Side-chain swaps in a nanobody against the protease Prp

The target was the ribosomal-processing cysteine protease Prp from Blautia.

Target sequence: MIHVRVHKNGIEMYGHAECSVNGQDIVCAAISALTCSLINSLSDLAMENIRQETGSGMTVIAWQKLTDKGKLLVDSWYLSLLDINREYNCIKFI

Starting nanobody, numbered sequentially along its chain: QVQLVESGGGLVQPGGSLRLSCAASGFTISSYMMTWVRQAPGKGPEWIAVIRKDTILNRTDSTKGRFTISRDNAKNTLYLQMTSLKPEDTALYYCAKIDHITEFYDKDYRGPGTQVTVSS

Structure prediction before any mutation:
């Protein structure tokens, strides 16, 4: 189970996908790609000042304040995770 | 003006059922993420479920399988069907509209809530 927490100053993700369907590696890869895309888009497209830490099955993205562009990018990322979870049921949103 | 008005709460015995309604005006509920939140005295808010389009996310394990979020787009109304009610389900229940997920905990549009009390 992958745990996801979103708050006004950041995102925290930890854990592992333990889906009942074949495709556990596919789900982890999809979430990683979407998260990398979010990090790059926040920095390069929305010009946000973010920090990131990745390691030991944990990903943290942190910011002081997001512009409307940054908020939209996070919303877009979150919707994609909801779509993945509808299919695979391997994400817990806290 | 955005308004959300909850109804359907009340006093019910353990094992009972209730259906909560949330009438929305000033916006179209099918265009947003909508949620039910409950708050018991002395506890923080507890997100029960979120609905967007055809996607439902159950947020609270203790209500999973007992509580069902749904909506009627023609009536612009959100519902929470509650079954097998327990005393620990006693709380003030709100519906809420989510504009940005980053603002989920700090800012929402919600109604005054409807009280659910489960006791013998």
């Amino acid at each position: 189970m992958i745990h996801v927490r979103v708050h006004k100053n950041g995102i925290e993700m930890y854990g592992h996908a333990e889906c009942s369907v074949n495709g556990q590696d596919i789900v982890c890869a999809a979430i990683s790609a979407l998260t990398c895309s979010l990090i790059n888009s926040l920095s390069d497209l929305a010009m946000e000042n973010i920090r990131q830490e990745t390691g030991s099955g944990m990903t943290v993205i942190a910011w002081q304040k997001l512009t409307d562009k940054g908020k939209l990018l996070v919303d877009s990322w979150y919707l994609s995770l909801l779509d993945i979870n509808r299919e695979y049921n391997c994400i817990k949103f806290i | 003006q955005v308004q959300l008005v909850e109804s359907g709460g009340g006093l019910v015995q353990p094992g009972g059922s209730l259906r909560l309604s949330c009438a929305a005006s000033g916006f179209t509920i099918s265009s947003y993420m909508m949620t039910w939140v409950r708050q018991a005295p002395g506890k923080g808010p507890e997100w029960i479920a979120v609905i967007r389009k055809d996607t439902i996310l159950n947020r609270t394990d203790s209500t999973k399988g007992r509580f069902t979020i749904s909506r009627d787009n023609a009536k612009n109304t959100l519902y929470l069907q509650m079954t097998s009610l327990k005393p620990e389900d006693t709380a003030l229940y709100y519906c809420a509209k989510i504009d940005h997920i980053t603002e989920f905990y700090d800012k929402d549009y919600r109604g005054p809530g409807t009280q659910v009390t489960v006791s013998s």

All structures and outcomes described here came from computed predictions of the interface, not from measurements of affinity.

The first step, H100Y, was predicted to diminish binding. In the binder's CDR3 loop, H100 had rested against target K71 and D75 and formed a hydrogen bond to D75. The variant could not be placed reliably on the target, perhaps because tyrosine carries its polar group too far out to make the same bond. The starting sequence remained the working design.

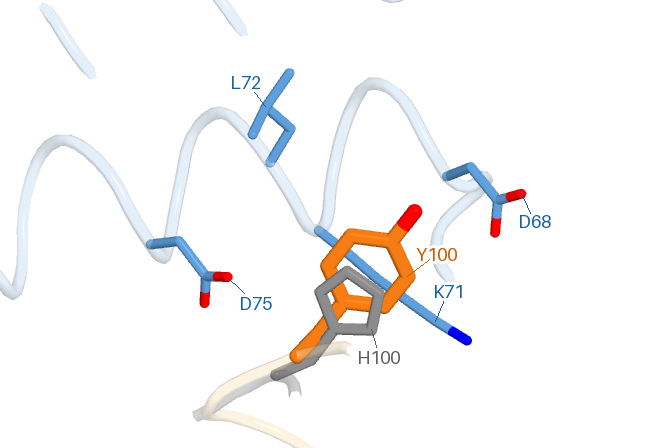
H100Y is shown with the old side chain in gray, the new one in orange, and target D68, K71, L72 and D75 in blue. The close-ups each come from a single predicted structure, whose polar contacts are dashed; a bond that most other predictions lack is treated as absent in the text.

T55S/D106I left predicted binding about the same and was not kept. Position 55 in CDR2 lost its hydrogen bond to target R86, while position 106 in CDR3 made no lasting contact with either side chain. The binder shifted and its R52 gained a salt bridge to target D83, which may have helped offset the loss.

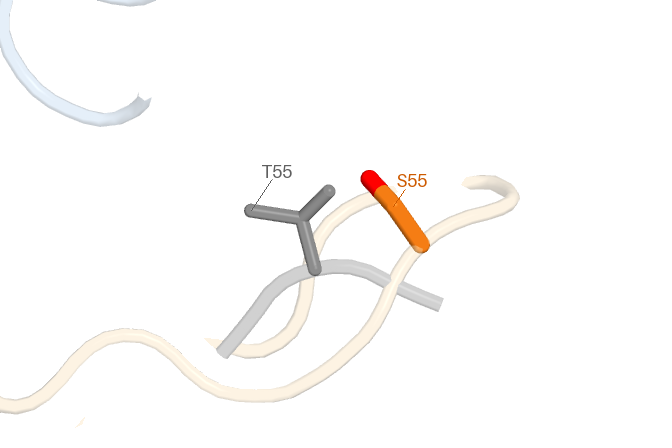
T55S is shown with the old binder laid onto the new pose and no target residue near enough to draw.

R52Q/T102N was computed to be strongly unfavorable. R52 in CDR2 had leaned on target L79, and T102 in CDR3 had touched target V74 while pairing backbone to backbone with K8. No dependable complex emerged. Asparagine lacks the methyl group that probably suited threonine to the valine, but either swap could have been responsible.

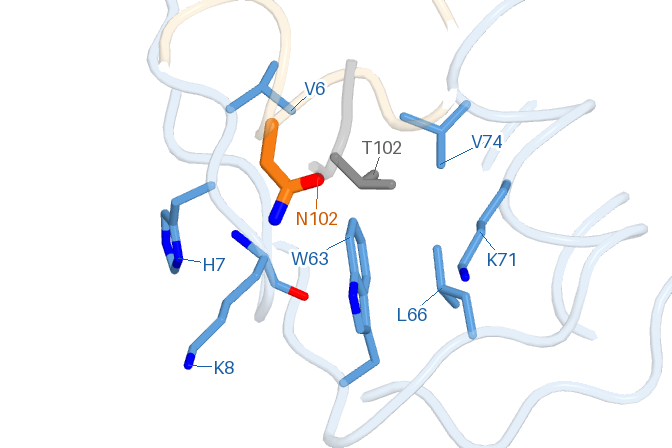
T102N is shown among target residues including K8, W63 and V74.

For R59V/H100N, the predicted effect was negative. R59 in CDR2 had lain along target F93 and I94 and hydrogen-bonded to their backbone, which a valine side chain cannot do. Asparagine at 100 can form hydrogen bonds but offers target K71 and D75 no ring to lie against. The variant's placement was uncertain, so both explanations remained tentative.

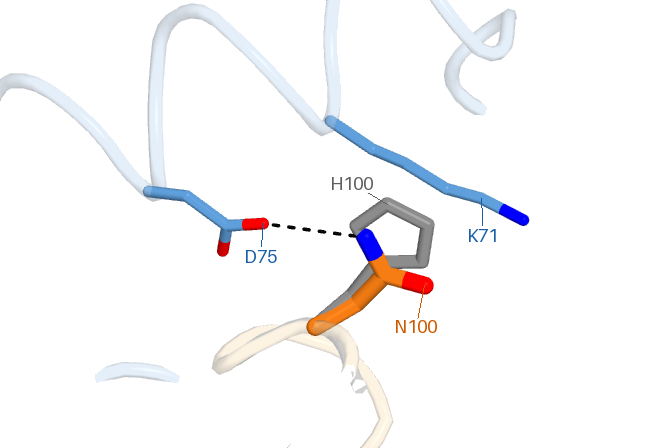
H100N is shown beside target K71 and D75.

D99R/I101R was expected to be a far weaker binder. In CDR3, I101 had nestled against target V6, V74 and Y78, with its backbone bonded to D75, whereas D99 had only grazed D75. A long, charged arginine would plausibly fit that nonpolar patch poorly, although there was no trustworthy model of the complex and the swaps were not separated.

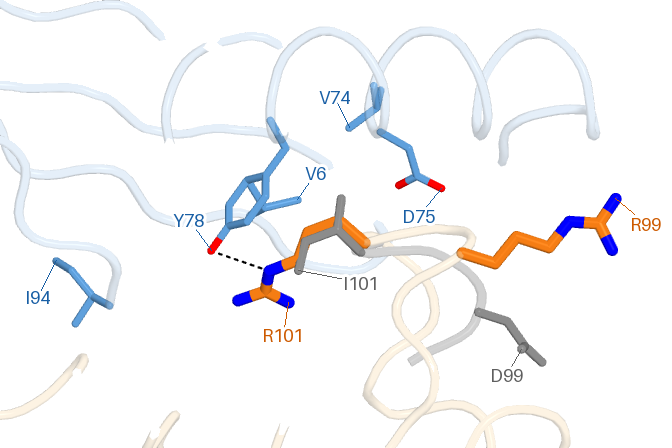
D99R/I101R is shown with target V6, V74, D75, Y78 and I94.

The next step, I101F/E103L, was predicted to diminish binding sharply. No clear binding geometry was found. Phenylalanine kept position 101 nonpolar but may have been too bulky, and leucine removed the charge with which CDR3 residue E103 had formed a salt bridge to target K71.

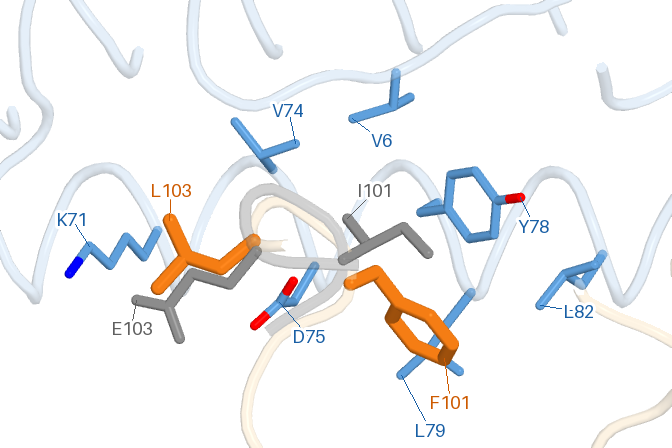
I101F/E103L is shown with target residues including V6, K71, V74 and Y78.

T55W was computed to be neutral, and the working design stayed as it was. Tryptophan gave up the hydrogen bond to target R86 and instead spread across L79, L82 and R86, while binder M33 lost contact with target Y78. The added surface apparently did no more than repay what was lost.

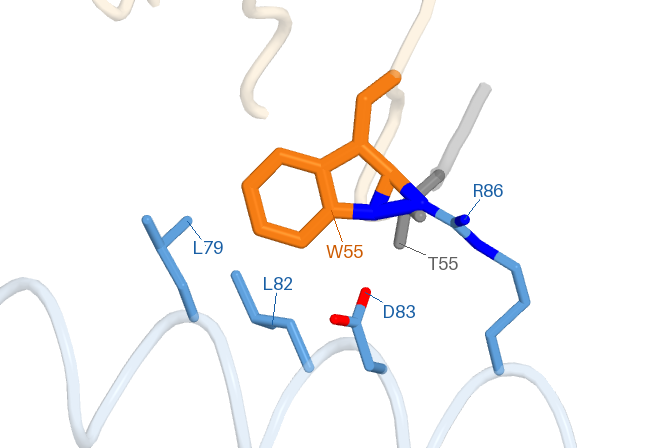
T55W is shown with target L79, L82, D83 and R86.

I101H was expected to reduce affinity greatly. Made alone, this swap showed that a change at 101 was enough to leave the binder without a well-defined position. A flat, polar imidazole was probably a poor substitute for a compact aliphatic group against target V6, V74 and Y78.

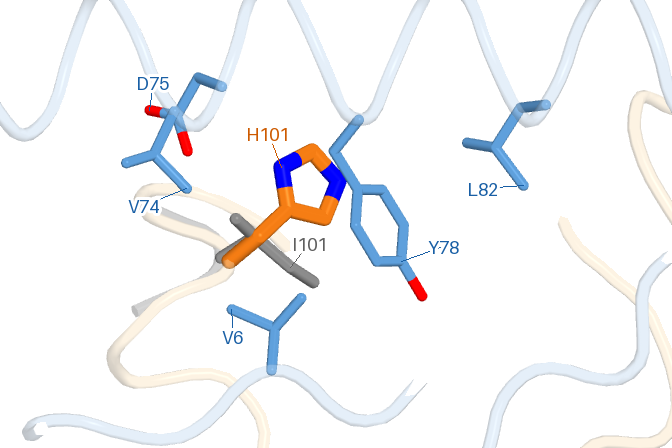
I101H is shown with target V6, V74, D75, Y78 and L82.

The predicted effect of L57I/T102Y was strongly negative. L57 in CDR2 had sat against target L82 and F93, and isoleucine changed its branching. Tyrosine put a large ring where threonine had fitted beside target V74 and K8. Crowding at 102 seemed plausible, but the variant gave no reliable structure to confirm it.

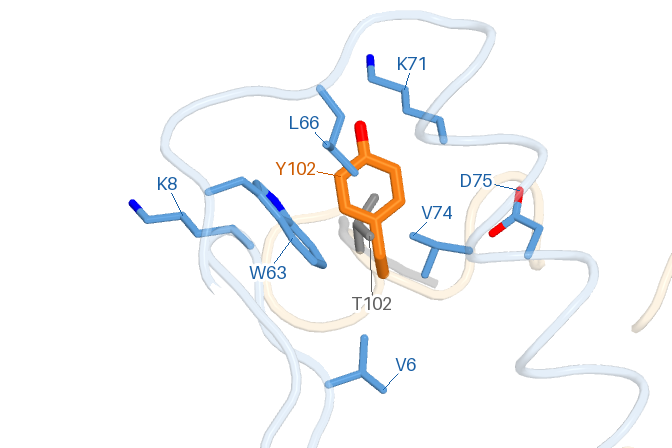
T102Y is shown among target residues including K8, W63, L66 and V74.

R52L/Y105W was expected to leave affinity essentially unchanged and was set aside. Leucine at 52 kept the contact with target L79 and added L82, suggesting that a nonpolar chain could serve there in this pose. In CDR3, W105 lost the tyrosine's glancing contact with target V6 and I94. Elsewhere, binder I101 gained packing against target D75, and binder T55 lost its bond to target R86.

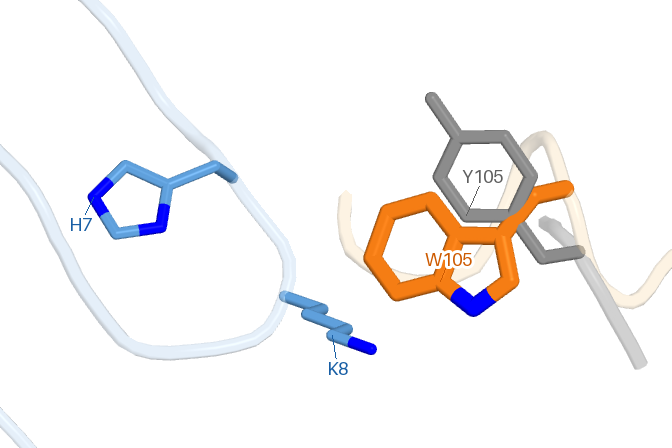
Y105W is shown near target H7 and K8, with the old binder laid onto the new pose.

I101M/E103I was computed to be highly unfavorable. Methionine offered the target's nonpolar patch a longer, more flexible chain, and isoleucine at 103 could not pair with the charge of target K71. Either change might explain why the binder found no settled position.

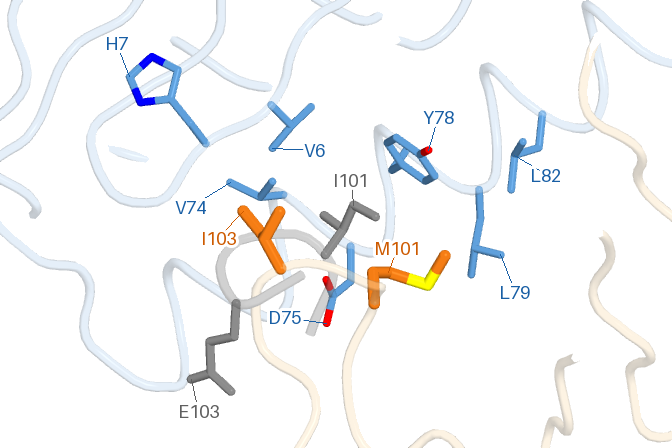
I101M/E103I is shown with target residues including V6, V74, D75 and Y78.

With R59F/E103W, a much weaker binder was expected. Aromatic rings replaced the arginine that had bonded to the backbone of target F93 and I94 and the glutamate that had paired with target K71. The modelled complex was unreliable, possibly because polar links had been removed from both CDR2 and CDR3.

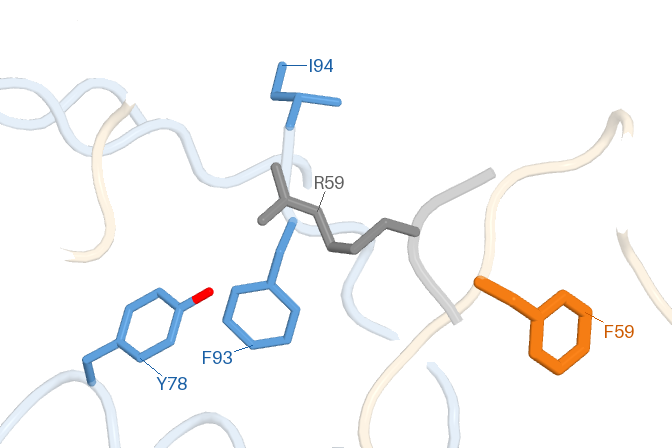
R59F is shown near target Y78, F93 and I94, with the variant laid onto the earlier design's pose.

I101P was predicted to diminish binding, though less severely than histidine at that position. Proline is compact and nonpolar, but it restricts the loop and has no backbone NH to donate. It presumably forfeited the backbone bond to target D75, although the new contacts could not be established.

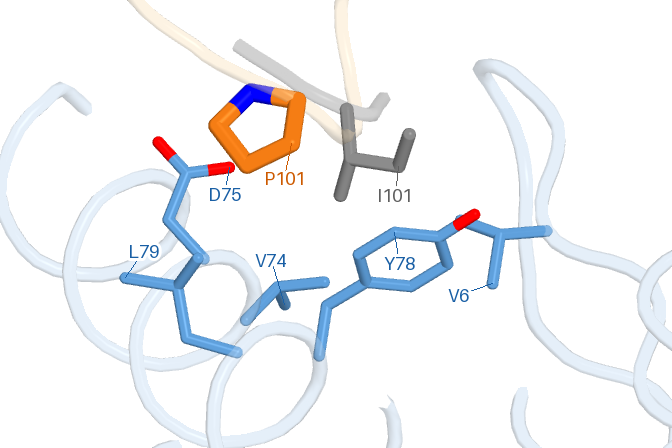
I101P is shown with target V6, V74, D75, Y78 and L79.

For R59K/I101T, the predicted effect was neutral, and neither swap was retained. Threonine, branched like isoleucine, preserved the backbone bond to target D75 and the contact with Y78, and added a side-chain bond to D75. K59 let go of target F93 and I94. As the binder moved, its M33, R52 and T55 lost contacts, but its framework W47 reached target F93 and its N58 met target L82. A small branched residue thus seemed acceptable at 101, at least in this pairing.

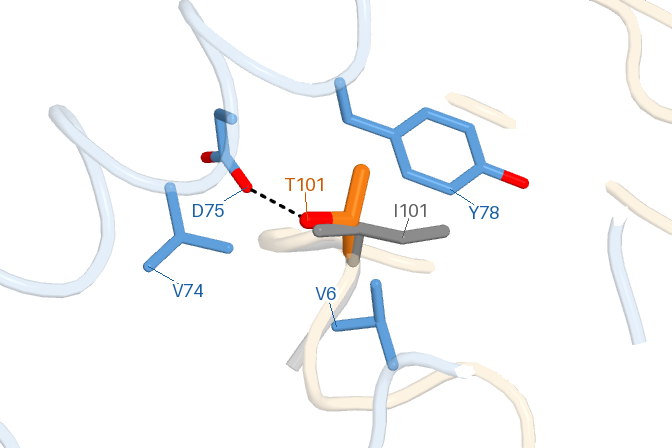
I101T is shown with target V6, V74, D75 and Y78.

L57F/T102D was expected to reduce affinity steeply. Phenylalanine added bulk beside target L82 and F93, and aspartate brought a charge next to nonpolar target V74. Either could have disturbed the fit, and no credible bound arrangement was obtained.

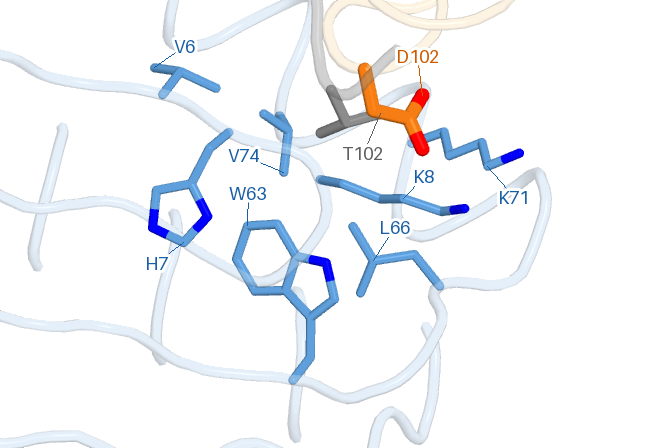
T102D is shown among target residues including K8, W63, K71 and V74.

L57T was predicted to boost binding, and the variant became the working design. The smaller residue left target L82 and F93 and only brushed R86, but the binder settled differently. Its R52 formed a salt bridge with target D83, its N58 bonded to the backbone of target L82, and its M33 moved from target Y78 to L79. Hydrogen bonds from binder T55 to target R86 and from binder R59 to target I94 were lost. The benefit probably came from letting neighboring residues engage the target helix.

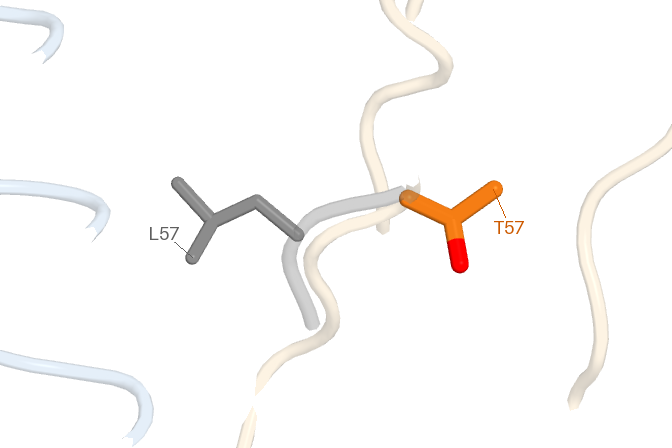
L57T is shown with the old binder laid onto the new pose and no target residue near enough to draw.

Added to that design, T55G/F104M was computed to be favorable, and both swaps were carried forward. Position 55 had no stable target contact before or after, and M104 in CDR3 only skimmed target Y78, where phenylalanine had made no lasting contact. Binder framework residue D61 lost its hydrogen bond and packing with target N89. These contacts did not explain the gain.

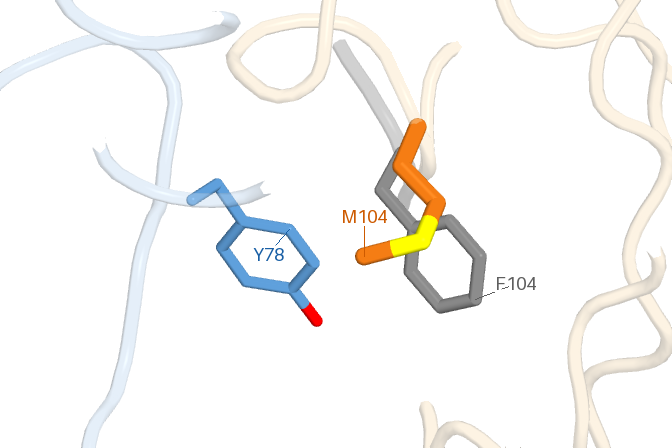
F104M is shown beside target Y78.

D54S/N58D was expected to enhance affinity further and joined the working design. In CDR2, D58 gave up the asparagine's bond to the backbone of target L82 but stayed against that residue and formed a salt bridge with R86. Binder W47 gained a hydrogen bond to target Y78, and binder E103 added packing against target K71. Position 54 held no stable contact in either form, so the new charge pair was the likelier cause, though it was not tested alone.

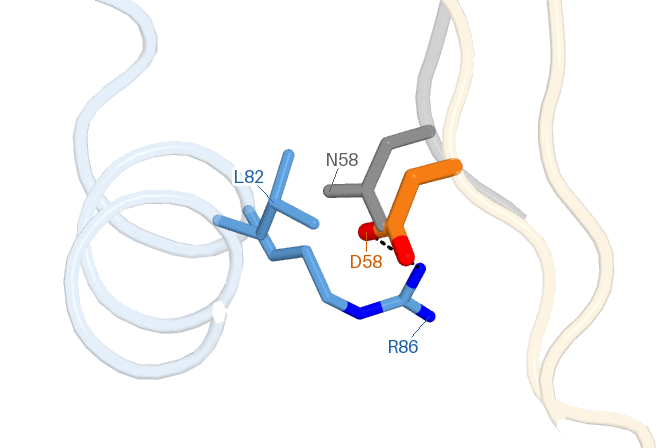
N58D is shown with target L82 and R86.

The best design of the series carried D54S/T55G/T57 in place of the starting CDR2 residues at those positions, the last from L57T, together with N58D/F104M. It was expected to be a far stronger binder than the start, and its interface was modelled with confidence.

Final sequence: QVQLVESGGGLVQPGGSLRLSCAASGFTISSYMMTWVRQAPGKGPEWIAVIRKSGITDRTDSTKGRFTISRDNAKNTLYLQMTSLKPEDTALYYCAKIDHITEMYDKDYRGPGTQVTVSS

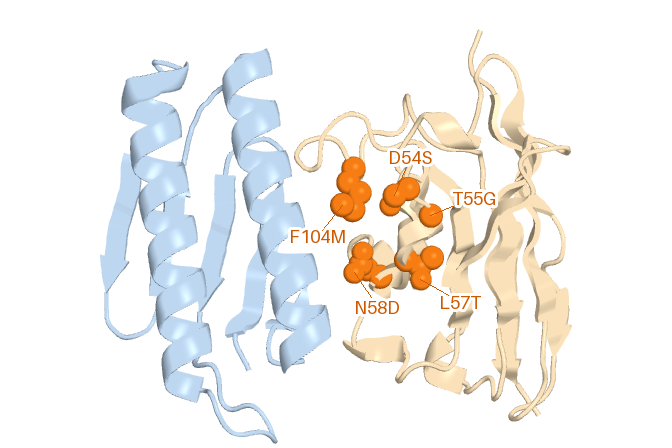
The whole final complex is shown with the target in pale blue, the binder in pale orange, and side chains that differ from the start as orange spheres.

Overall, the predictions favored a binder that gripped the target's helical surface from K71 to R86 with two loops. In CDR3, they favored histidine at 100 to bond with target D75, and a compact branched residue at 101, with a free backbone NH, beside target V6, D75 and Y78. Threonine at 102 against target V74 and glutamate at 103 opposite target K71 also appeared worth keeping, although both were changed only in paired swaps.

In CDR2, the predictions favored threonine over leucine at 57, along with complementary charges: arginine at 52 for target D83 and aspartate at 58 for target R86. Binder M33 and W47 supplied nonpolar cover for target L79, L82 and F93, while extra bulk at 55 brought no predicted benefit. The predictions argued against tyrosine at 100 and histidine or proline at 101. Less directly, they argued against long or aromatic side chains at 101, bulky or more polar ones at 102, and loss of the negative charge at 103.